Biochemist: The target is a DUF3224 domain-containing protein from Brevundimonas: MQHAVGTFEVAMAPADAEVIEAGLGLSRYILSKTFTGGITGVSSGQMLTGGPPGDTTGTYIALERVVGTLNGKEGGFLLAHRGDMSPEGYTLSITVVPNSGTGALAGISGDFALTLEGGEHRYDLSYSLPNP

The starting design is an 81-residue minibinder: METLAEKIKKDILEILKKNGIPIKDMSADQLLKFLMAGFMSLYQVDDDDDDDGKTKKELKKEFIEEMKEFKKEQEEWKKEQ

The two are predicted to dock like this:
């Protein structure tokens, strides 16, 4: 297992609010990141959230495609997000989508962790490749 | 001074500003949902992140209180416009 660590800048904006907010309790956002460090490149994706109107409980899912280099290997992969906020707490899982690796990253698997340090969004991708 | 929950709220709202979306153009409910989306998607707090004794449940609770207060402030501001 290997690690890629670094920082990212994030853009997140509402999308098609009228369609998604038509009483279904859903909201959609456009998501992108610019990565520096072990991952160097960009990502683009979308985020869908849901929960009771006016409530502080809910769930989000997201998919984003990362394209660039991972510790010097060129290619791409998808990250899938699931976050839950409930009375019991909140959880977040961000994983590499199976079979989503391209180029030198074919066969990649892993987990993506986040931290906020000194006002910076930092990440740690723990990953494996079939041919190290 | 400023709590961790207050800092997180401000960081998430700054994302809107950097995208060129004025807070005034969003309803209080939309802002609450954006704050929840940002909190859930950009912040991952482990039980051993901080030695001051705060837990994930305490941070979540404080952040929810910040969101509720912010929503009330937005509702009041809009009534006064």
């Amino acid at each position: 297992m290997q690690h890629a660590v670094g920082t990212f800048e994030v853009a997140m904006a509402p999308a098609d609010a009228e369609v998604i907010e038509a009483g279904l309790g859903l909201s959609r956002y456009i998501l992108s990141k610019t990565f520096t460090g072990g991952i160097t490149g960009v990502s683009s994706g979308q985020m869908l959230t849901g929960g009771p109107p006016g409530d502080t409980t809910g769930t989000y899912i997201a998919l984003e495609r990362v394209v660039g280099t991972l510790n010097g290997k060129e290619g791409g992969f998808l990250l899938a997000h699931r976050g839950d906020m409930s009375p019991e707490g909140y959880t977040l899982s961000i994983t590499v989508v199976p079979n989503s690796g391209t180029g030198a990253l074919a066969g990649i698997s892993g987990d993506f962790a986040l931290t906020l340090e000194g006002g910076e969004h930092r990440y740690d991708l723990s990953y494996s490749l079939p041919n190290p | 001074m400023e709590t961790l929950a207050e800092k997180i709220k401000k960081d998430i709202l700054e994302i809107l500003k950097k995208n060129g979306i004025p807070i005034k153009d969003m309803s209080a409910d939309q802002l609450l949902k954006f704050l929840m989306a940002g909190f859930m998607s950009l912040y991952q707090v482990d039980d051993d992140d901080d030695d001051d004794g705060k837990t994930k449940k305490e941070l979540k609770k404080e952040f929810i209180e910040e969101m509720k207060e912010f929503k009330k402030e937005q509702e009041e501001w809009k009534k006064e416009q």

How does it sit?

Structural biologist: The binder's second helix and the following loop lie across the target's strands. Its first helix reaches target Val10, Met12 and Ala13, and its third meets target Thr56 and Met85. Every structure and binding effect here comes from prediction, not measurement. Each mutant is compared with the baseline, the best design so far.

Biochemist: What does p.Tyr43Met do to the binder?

Structural biologist: The calculation disfavors it. Loop residue Tyr43 rests against target Leu116 and His121, whereas methionine leaves no reliable pose. A flexible chain probably replaces that flat ring poorly.

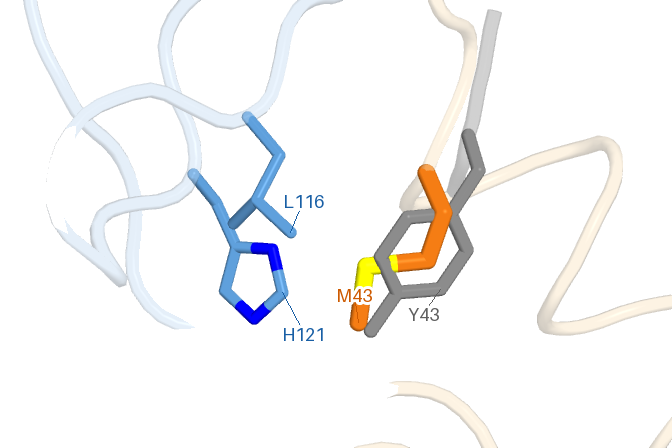
p.Tyr43Met beside target Leu116 and His121, with the old side chain gray, the new one orange and target residues blue. Each close-up shows one of several predicted models, with close polar atoms joined by dashes; the text goes by what most predictions agree on, which may be fewer bonds.

Biochemist: And p.Met40Asn/p.Ile64Pro?

Structural biologist: Strongly disfavored, with no dependable placement. Binder Met40, in the second helix, covers target Tyr60, Asp84 and Met85, while Ile64, in the third, touches target Thr56. Asparagine sacrifices hydrophobic surface and proline disrupts helices, so either could be responsible.

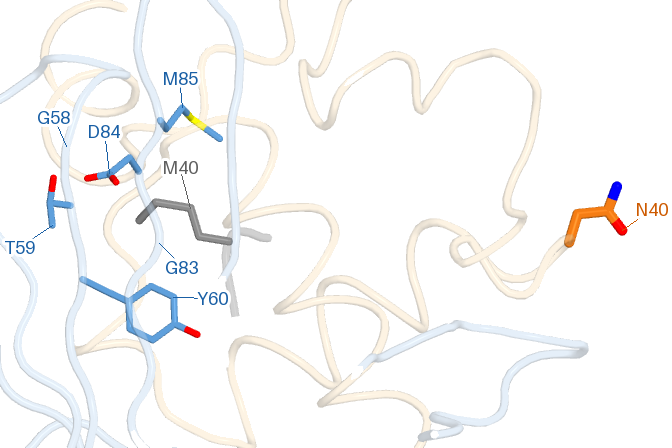
p.Met40Asn overlaid on the baseline pose, near target Tyr60, Asp84 and Met85.

Biochemist: How does p.Leu42Tyr/p.Tyr43Phe fare?

Structural biologist: The pair is disfavored. Binder Leu42, ending the second helix, nestles against target Phe8, Val10 and His121. Tyrosine trades the first two for Leu116. Binder Phe43 keeps target Leu116 and gains a backbone hydrogen bond to Tyr90, but loses His121. Leaving the hydrophobic Phe8 patch may be the cost, though the mutations aren't separated.

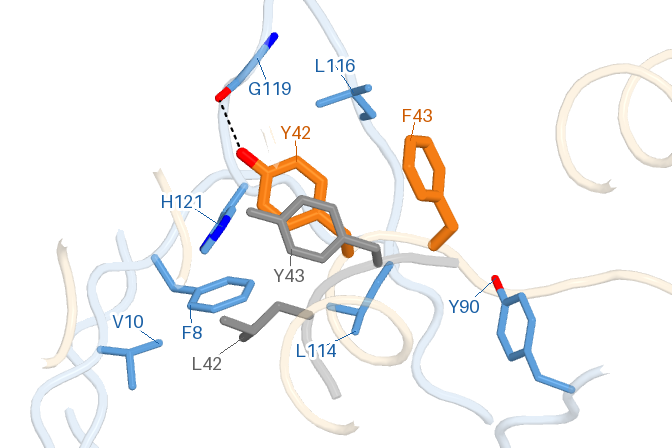
p.Leu42Tyr/p.Tyr43Phe with target Phe8, Val10, Leu116 and His121.

Biochemist: What about p.Asn19Ser/p.Lys60Thr?

Structural biologist: The calculation favors this mutant, which becomes the baseline. The shorter Ser19, in the binder's first helix, and Thr60, in its third, give up hydrogen bonds to the backbone of target Met12 and Ser86, respectively. However, binder Lys57 gains a salt bridge with target Glu88, and binder Lys56 bonds to target Tyr90's backbone. The third helix may settle better, but neither mutation can be credited alone.

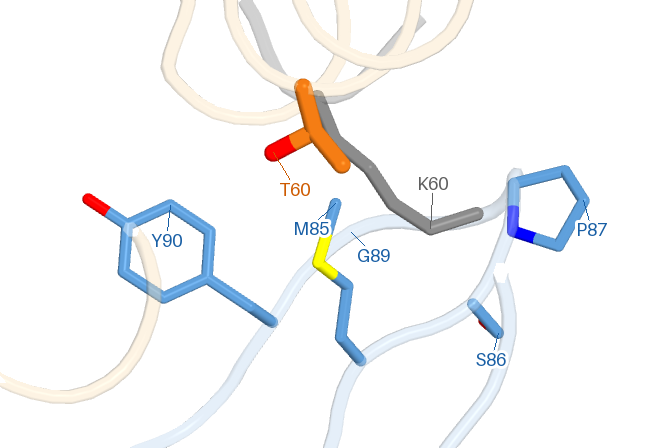
p.Lys60Thr near target Met85, Ser86 and Gly89.

Biochemist: Does p.Ser27Thr matter?

Structural biologist: The calculation is indifferent, so the baseline stays. Neither side chain at this binder loop position touches the target consistently, so an extra methyl presumably has little to act on.

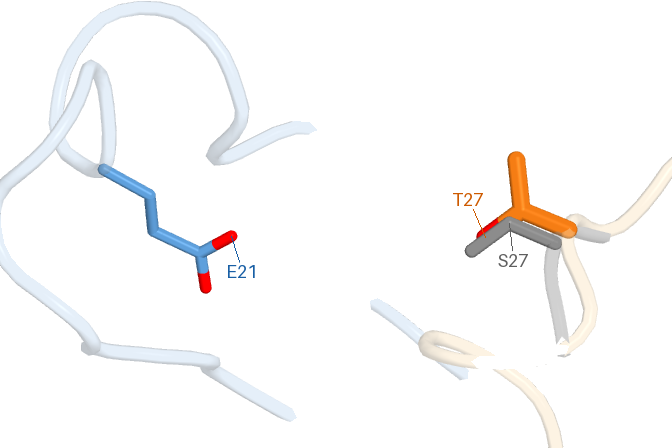
p.Ser27Thr with target Glu21.

Biochemist: And p.Lys33Pro?

Structural biologist: That is disfavored. Binder Lys33 only grazes the target, around Tyr29. Proline reaches target Thr49, but binder Phe34 loses target Pro14 and binder Met36 loses target Thr56. Lacking an amide hydrogen, proline may distort the second helix.

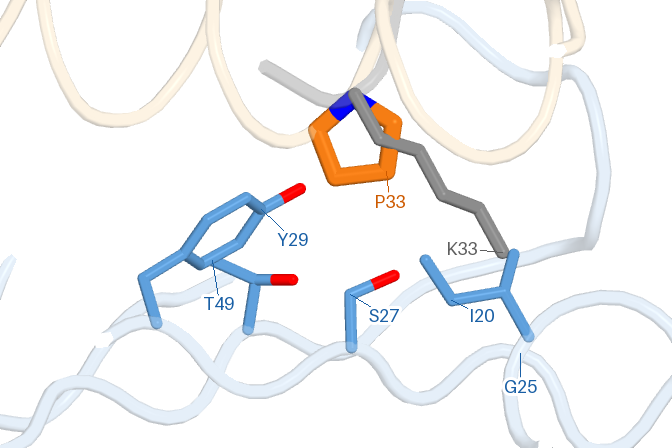
p.Lys33Pro near target Ser27, Tyr29 and Thr49.

Biochemist: What happens with p.Leu42Trp?

Structural biologist: It is heavily disfavored. Tryptophan keeps leucine's contacts with target Phe8 and Val10 and adds Met12, but binder Ile15 loses that same methionine, and binder Phe34 loses target Pro14. The indole seems too bulky to fit without shifting its neighbors.

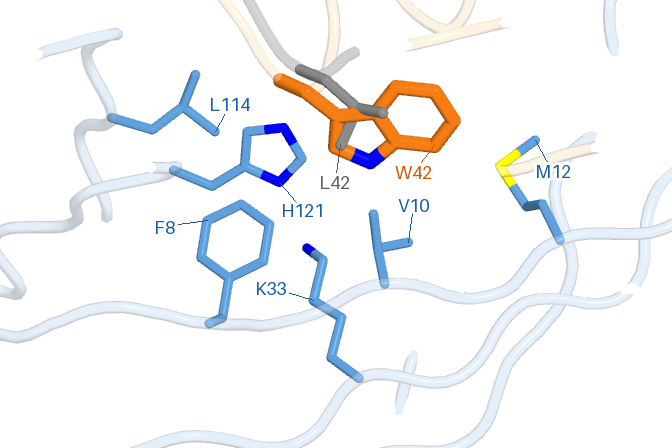
p.Leu42Trp against target Phe8, Val10 and Met12.

Biochemist: How about p.Phe34Leu/p.Ala37Glu?

Structural biologist: The calculation strongly disfavors them. In the binder's second helix, Phe34 spans target Met12, Pro14 and Tyr29, while leucine retains only Tyr29. Binder Glu37 hydrogen-bonds to target Tyr29 and Thr49, where alanine simply touches Tyr29. Those bonds may not repay the lost ring and a partly buried charge.

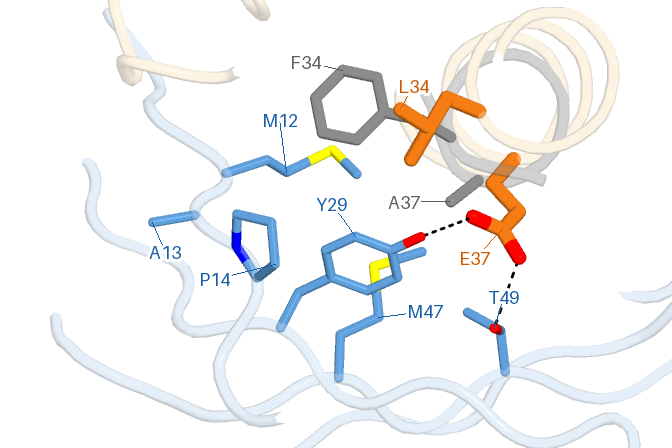
p.Phe34Leu/p.Ala37Glu with target Met12, Pro14, Tyr29 and Thr49.

Biochemist: And p.Ser19Pro/p.Phe34Leu?

Structural biologist: This combination is disfavored by a wide margin. Binder Pro19 only brushes target Ala13, where serine packs, and may strain the first helix. Binder Leu34 holds target Met12 and Tyr29, but loses Pro14 and the backbone hydrogen bond to Tyr29. Both leucine mutants suggest the ring matters, although neither isolates it.

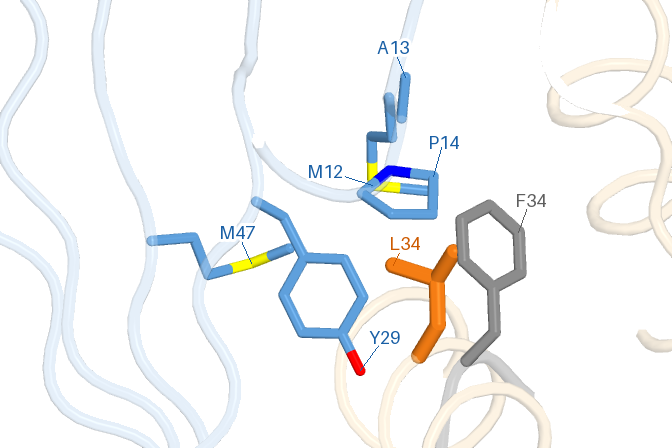
p.Phe34Leu near target Met12, Pro14 and Tyr29.

Biochemist: What does p.Met40Ile do?

Structural biologist: It is favored and joins the baseline. Isoleucine keeps methionine's contacts with target Tyr60, Asp84 and Met85, drops Thr59, and adds Gly83, Tyr90 and Leu92. A branched, less flexible hydrophobic side chain probably fills this largely nonpolar site more snugly.

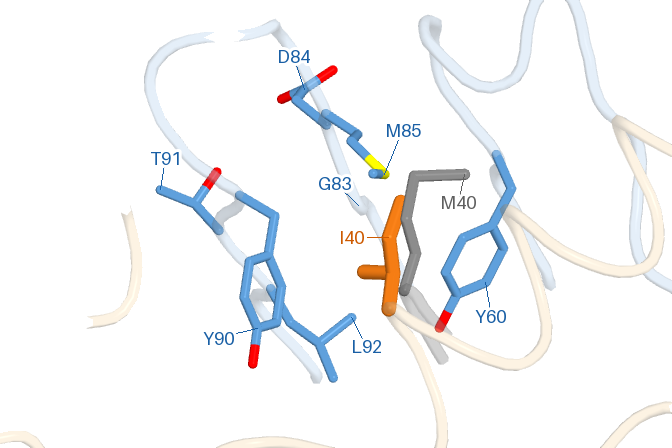
p.Met40Ile among target Tyr60, Gly83, Met85, Tyr90 and Leu92.

Biochemist: Next door, p.Ser41Lys?

Structural biologist: The calculation sharply disfavors it. Binder Ser41 sits against target Tyr60, and with lysine the complex has no trustworthy arrangement. There is probably little room for a long chain, and little water for its charge.

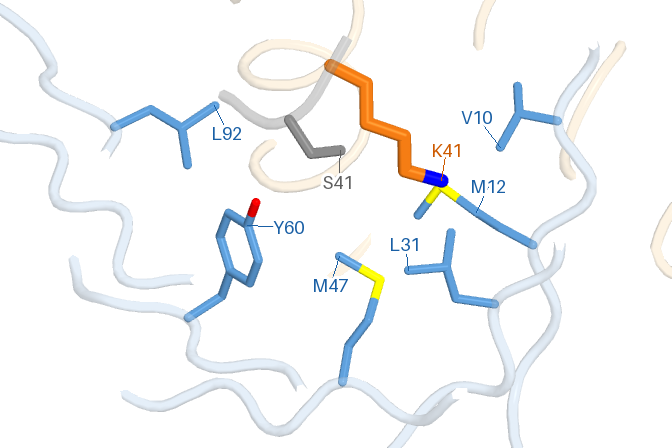
p.Ser41Lys overlaid on the baseline pose, near target Met47, Tyr60 and Leu92.

Biochemist: What of p.Ile21Met/p.Tyr43Lys?

Structural biologist: They are strongly disfavored, and the binder's placement becomes uncertain. Its loop residue Ile21 normally touches target Pro14, while Tyr43 lies against target Leu116 and His121 and makes a backbone hydrogen bond to Tyr90. Given the earlier methionine result at 43, losing the ring is the likelier cause.

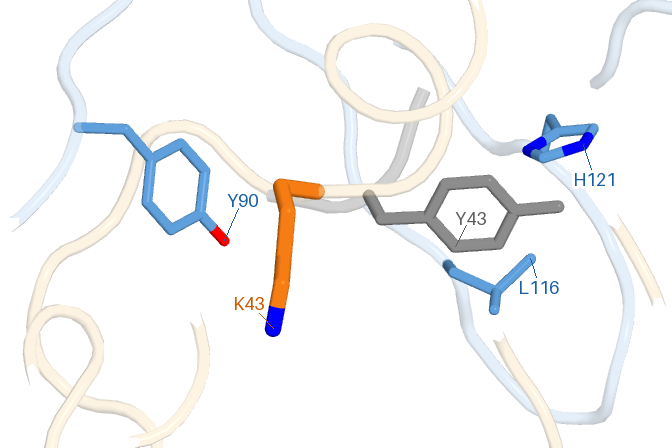
p.Tyr43Lys overlaid on the baseline pose, beside target Tyr90, Leu116 and His121.

Biochemist: And p.Ala37Tyr/p.Ser41Ala?

Structural biologist: The calculation favors the pair, and both enter the baseline. Binder Ala37 touches just target Tyr60 by this stage. Tyrosine also covers target Tyr29, Thr49, Gly58 and Thr59, and hydrogen-bonds to Gly50's backbone. Binder Ala41 stays against target Tyr60, and alanine suits a helix better than serine. The ring plausibly fills vacant space, but either mutation could contribute.

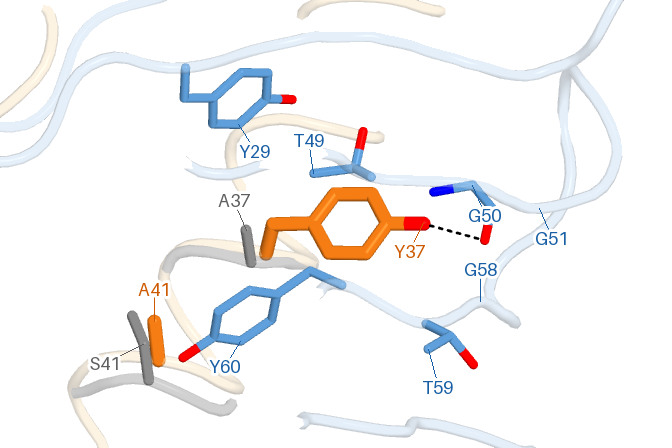
p.Ala37Tyr/p.Ser41Ala with target Tyr29, Thr49, Gly50 and Tyr60.

Biochemist: How does p.Lys33Asn/p.Met36Lys compare?

Structural biologist: It comes out about even and isn't kept. Binder Lys33 now hydrogen-bonds to the backbone of target Pro52 and Asp55, which asparagine abandons. Further along the helix, Lys36 keeps methionine's packing on target Thr56 and Thr57, loses Met85, and bonds to the backbone of Asp55 and Thr57. One lysine may stand in for the other at this target loop.

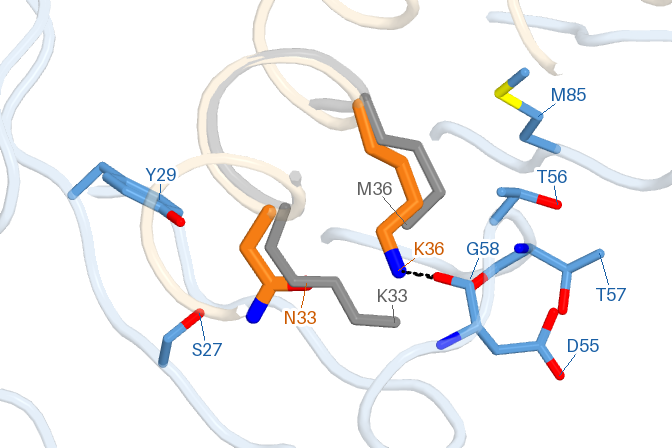
p.Lys33Asn/p.Met36Lys near target Tyr29, Asp55, Thr56 and Thr57.

Biochemist: What about p.Met36Lys/p.Leu42Asp?

Structural biologist: That mutant is heavily disfavored, and no convincing pose emerges. Lysine replaces the methionine lying on target Thr56, Thr57 and Met85, but is tolerated in the previous mutant. Suspicion therefore falls on binder Asp42, which would bring a charge against nonpolar target Phe8 and Val10.

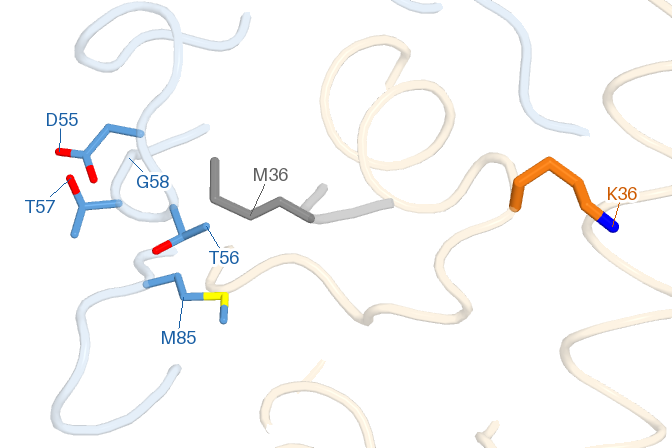
p.Met36Lys overlaid on the baseline pose, near target Thr56, Thr57 and Met85.

Biochemist: And p.Leu42Arg/p.Lys68His?

Structural biologist: The calculation disfavors these strongly. His68, in the binder's third helix, touches target Thr56 just as lysine does. Binder Arg42 touches target Val10 and His121 but loses Phe8, and binder Tyr37 slips off target Tyr29. A long, charged residue at 42 is the more plausible problem.

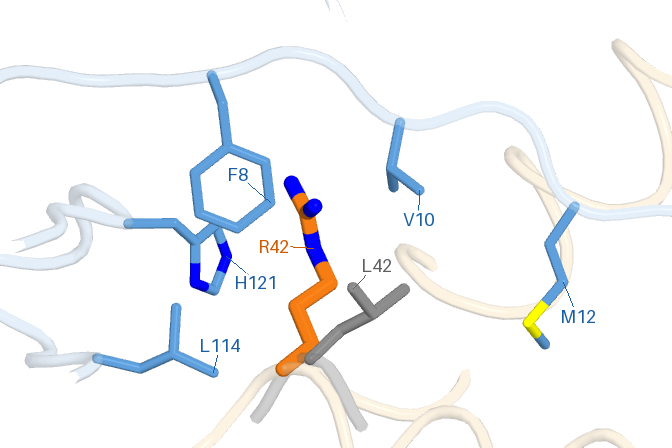
p.Leu42Arg with target Phe8, Val10 and His121.

Biochemist: What does p.Met36Lys do alone?

Structural biologist: It is neither favored nor disfavored, so methionine stays. Lysine loses target Thr56 but still lies along Thr57 and Met85, adding a hydrogen bond to Thr57's backbone. Its hydrocarbon stem apparently substitutes for methionine, which strengthens the case against Asp42.

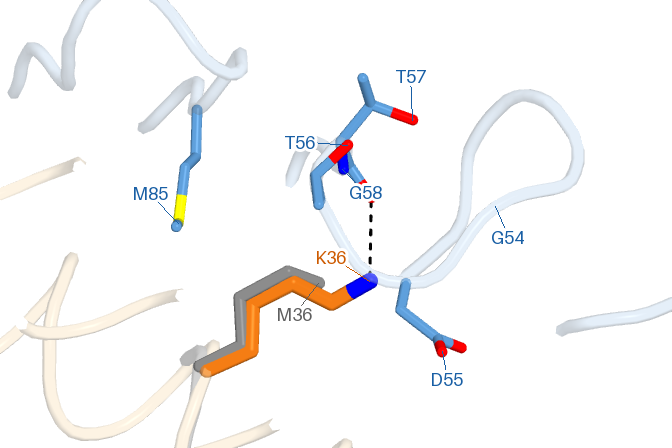
p.Met36Lys beside target Thr56, Thr57 and Met85.

Biochemist: And p.Phe34Tyr/p.Leu42Asp?

Structural biologist: They are disfavored by a large margin, leaving the pose unresolved. Tyrosine adds a hydroxyl to the ring covering target Met12, Ala13, Pro14 and Tyr29, while aspartate removes leucine's nonpolar match for target Phe8 and Val10. Aspartate could explain the result, so tyrosine's own effect is unknown.

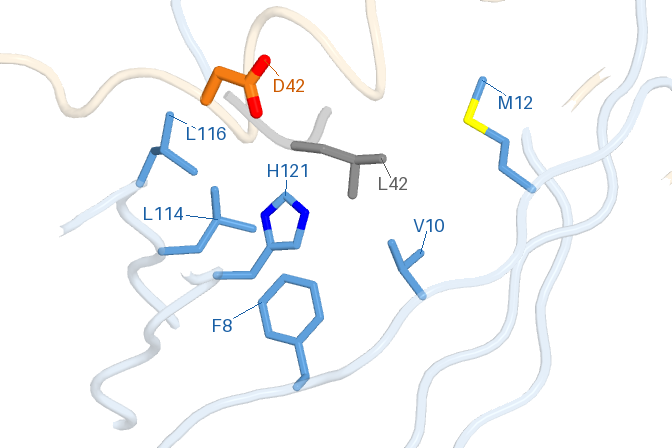
p.Leu42Asp overlaid on the baseline pose, near target Phe8, Val10 and His121.

Biochemist: Which design is best overall?

Structural biologist: The one carrying p.Asn19Ser/p.Ala37Tyr/p.Met40Ile/p.Ser41Ala/p.Lys60Thr. The calculation favors it greatly over the start, and its predicted interface is confident.

Its sequence is: METLAEKIKKDILEILKKSGIPIKDMSADQLLKFLMYGFIALYQVDDDDDDDGKTKKELTKEFIEEMKEFKKEQEEWKKEQ

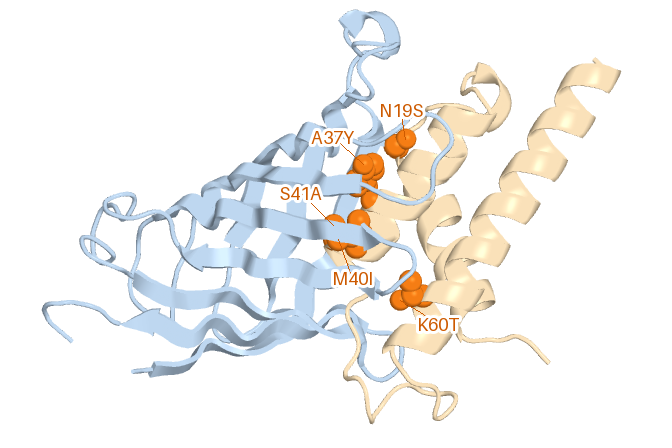
The final complex, with the target pale blue, the binder pale orange and side chains that differ from the start as orange spheres.

Biochemist: So what does this target want from a binder?

Structural biologist: The predictions favor a closely fitted, mostly nonpolar face on the second helix and following loop. That means isoleucine at binder position 40 against target Tyr60 and Met85, a small residue at 41, leucine at 42 against target Phe8 and Val10, and tyrosine at 43 against target Leu116 and His121. Rings also appear useful at 34, over target Met12 and Pro14, and at 37, between target Tyr29 and Tyr60, though that evidence comes from paired mutations. Ser19 and Thr60 are favored together, accompanied by a salt bridge to target Glu88.

Binder position 27 tolerates threonine, and 36 tolerates lysine. The predictions argue against charge at 41 or 42, extra bulk at 42, flexible chains at 43, and proline in the contacting helices.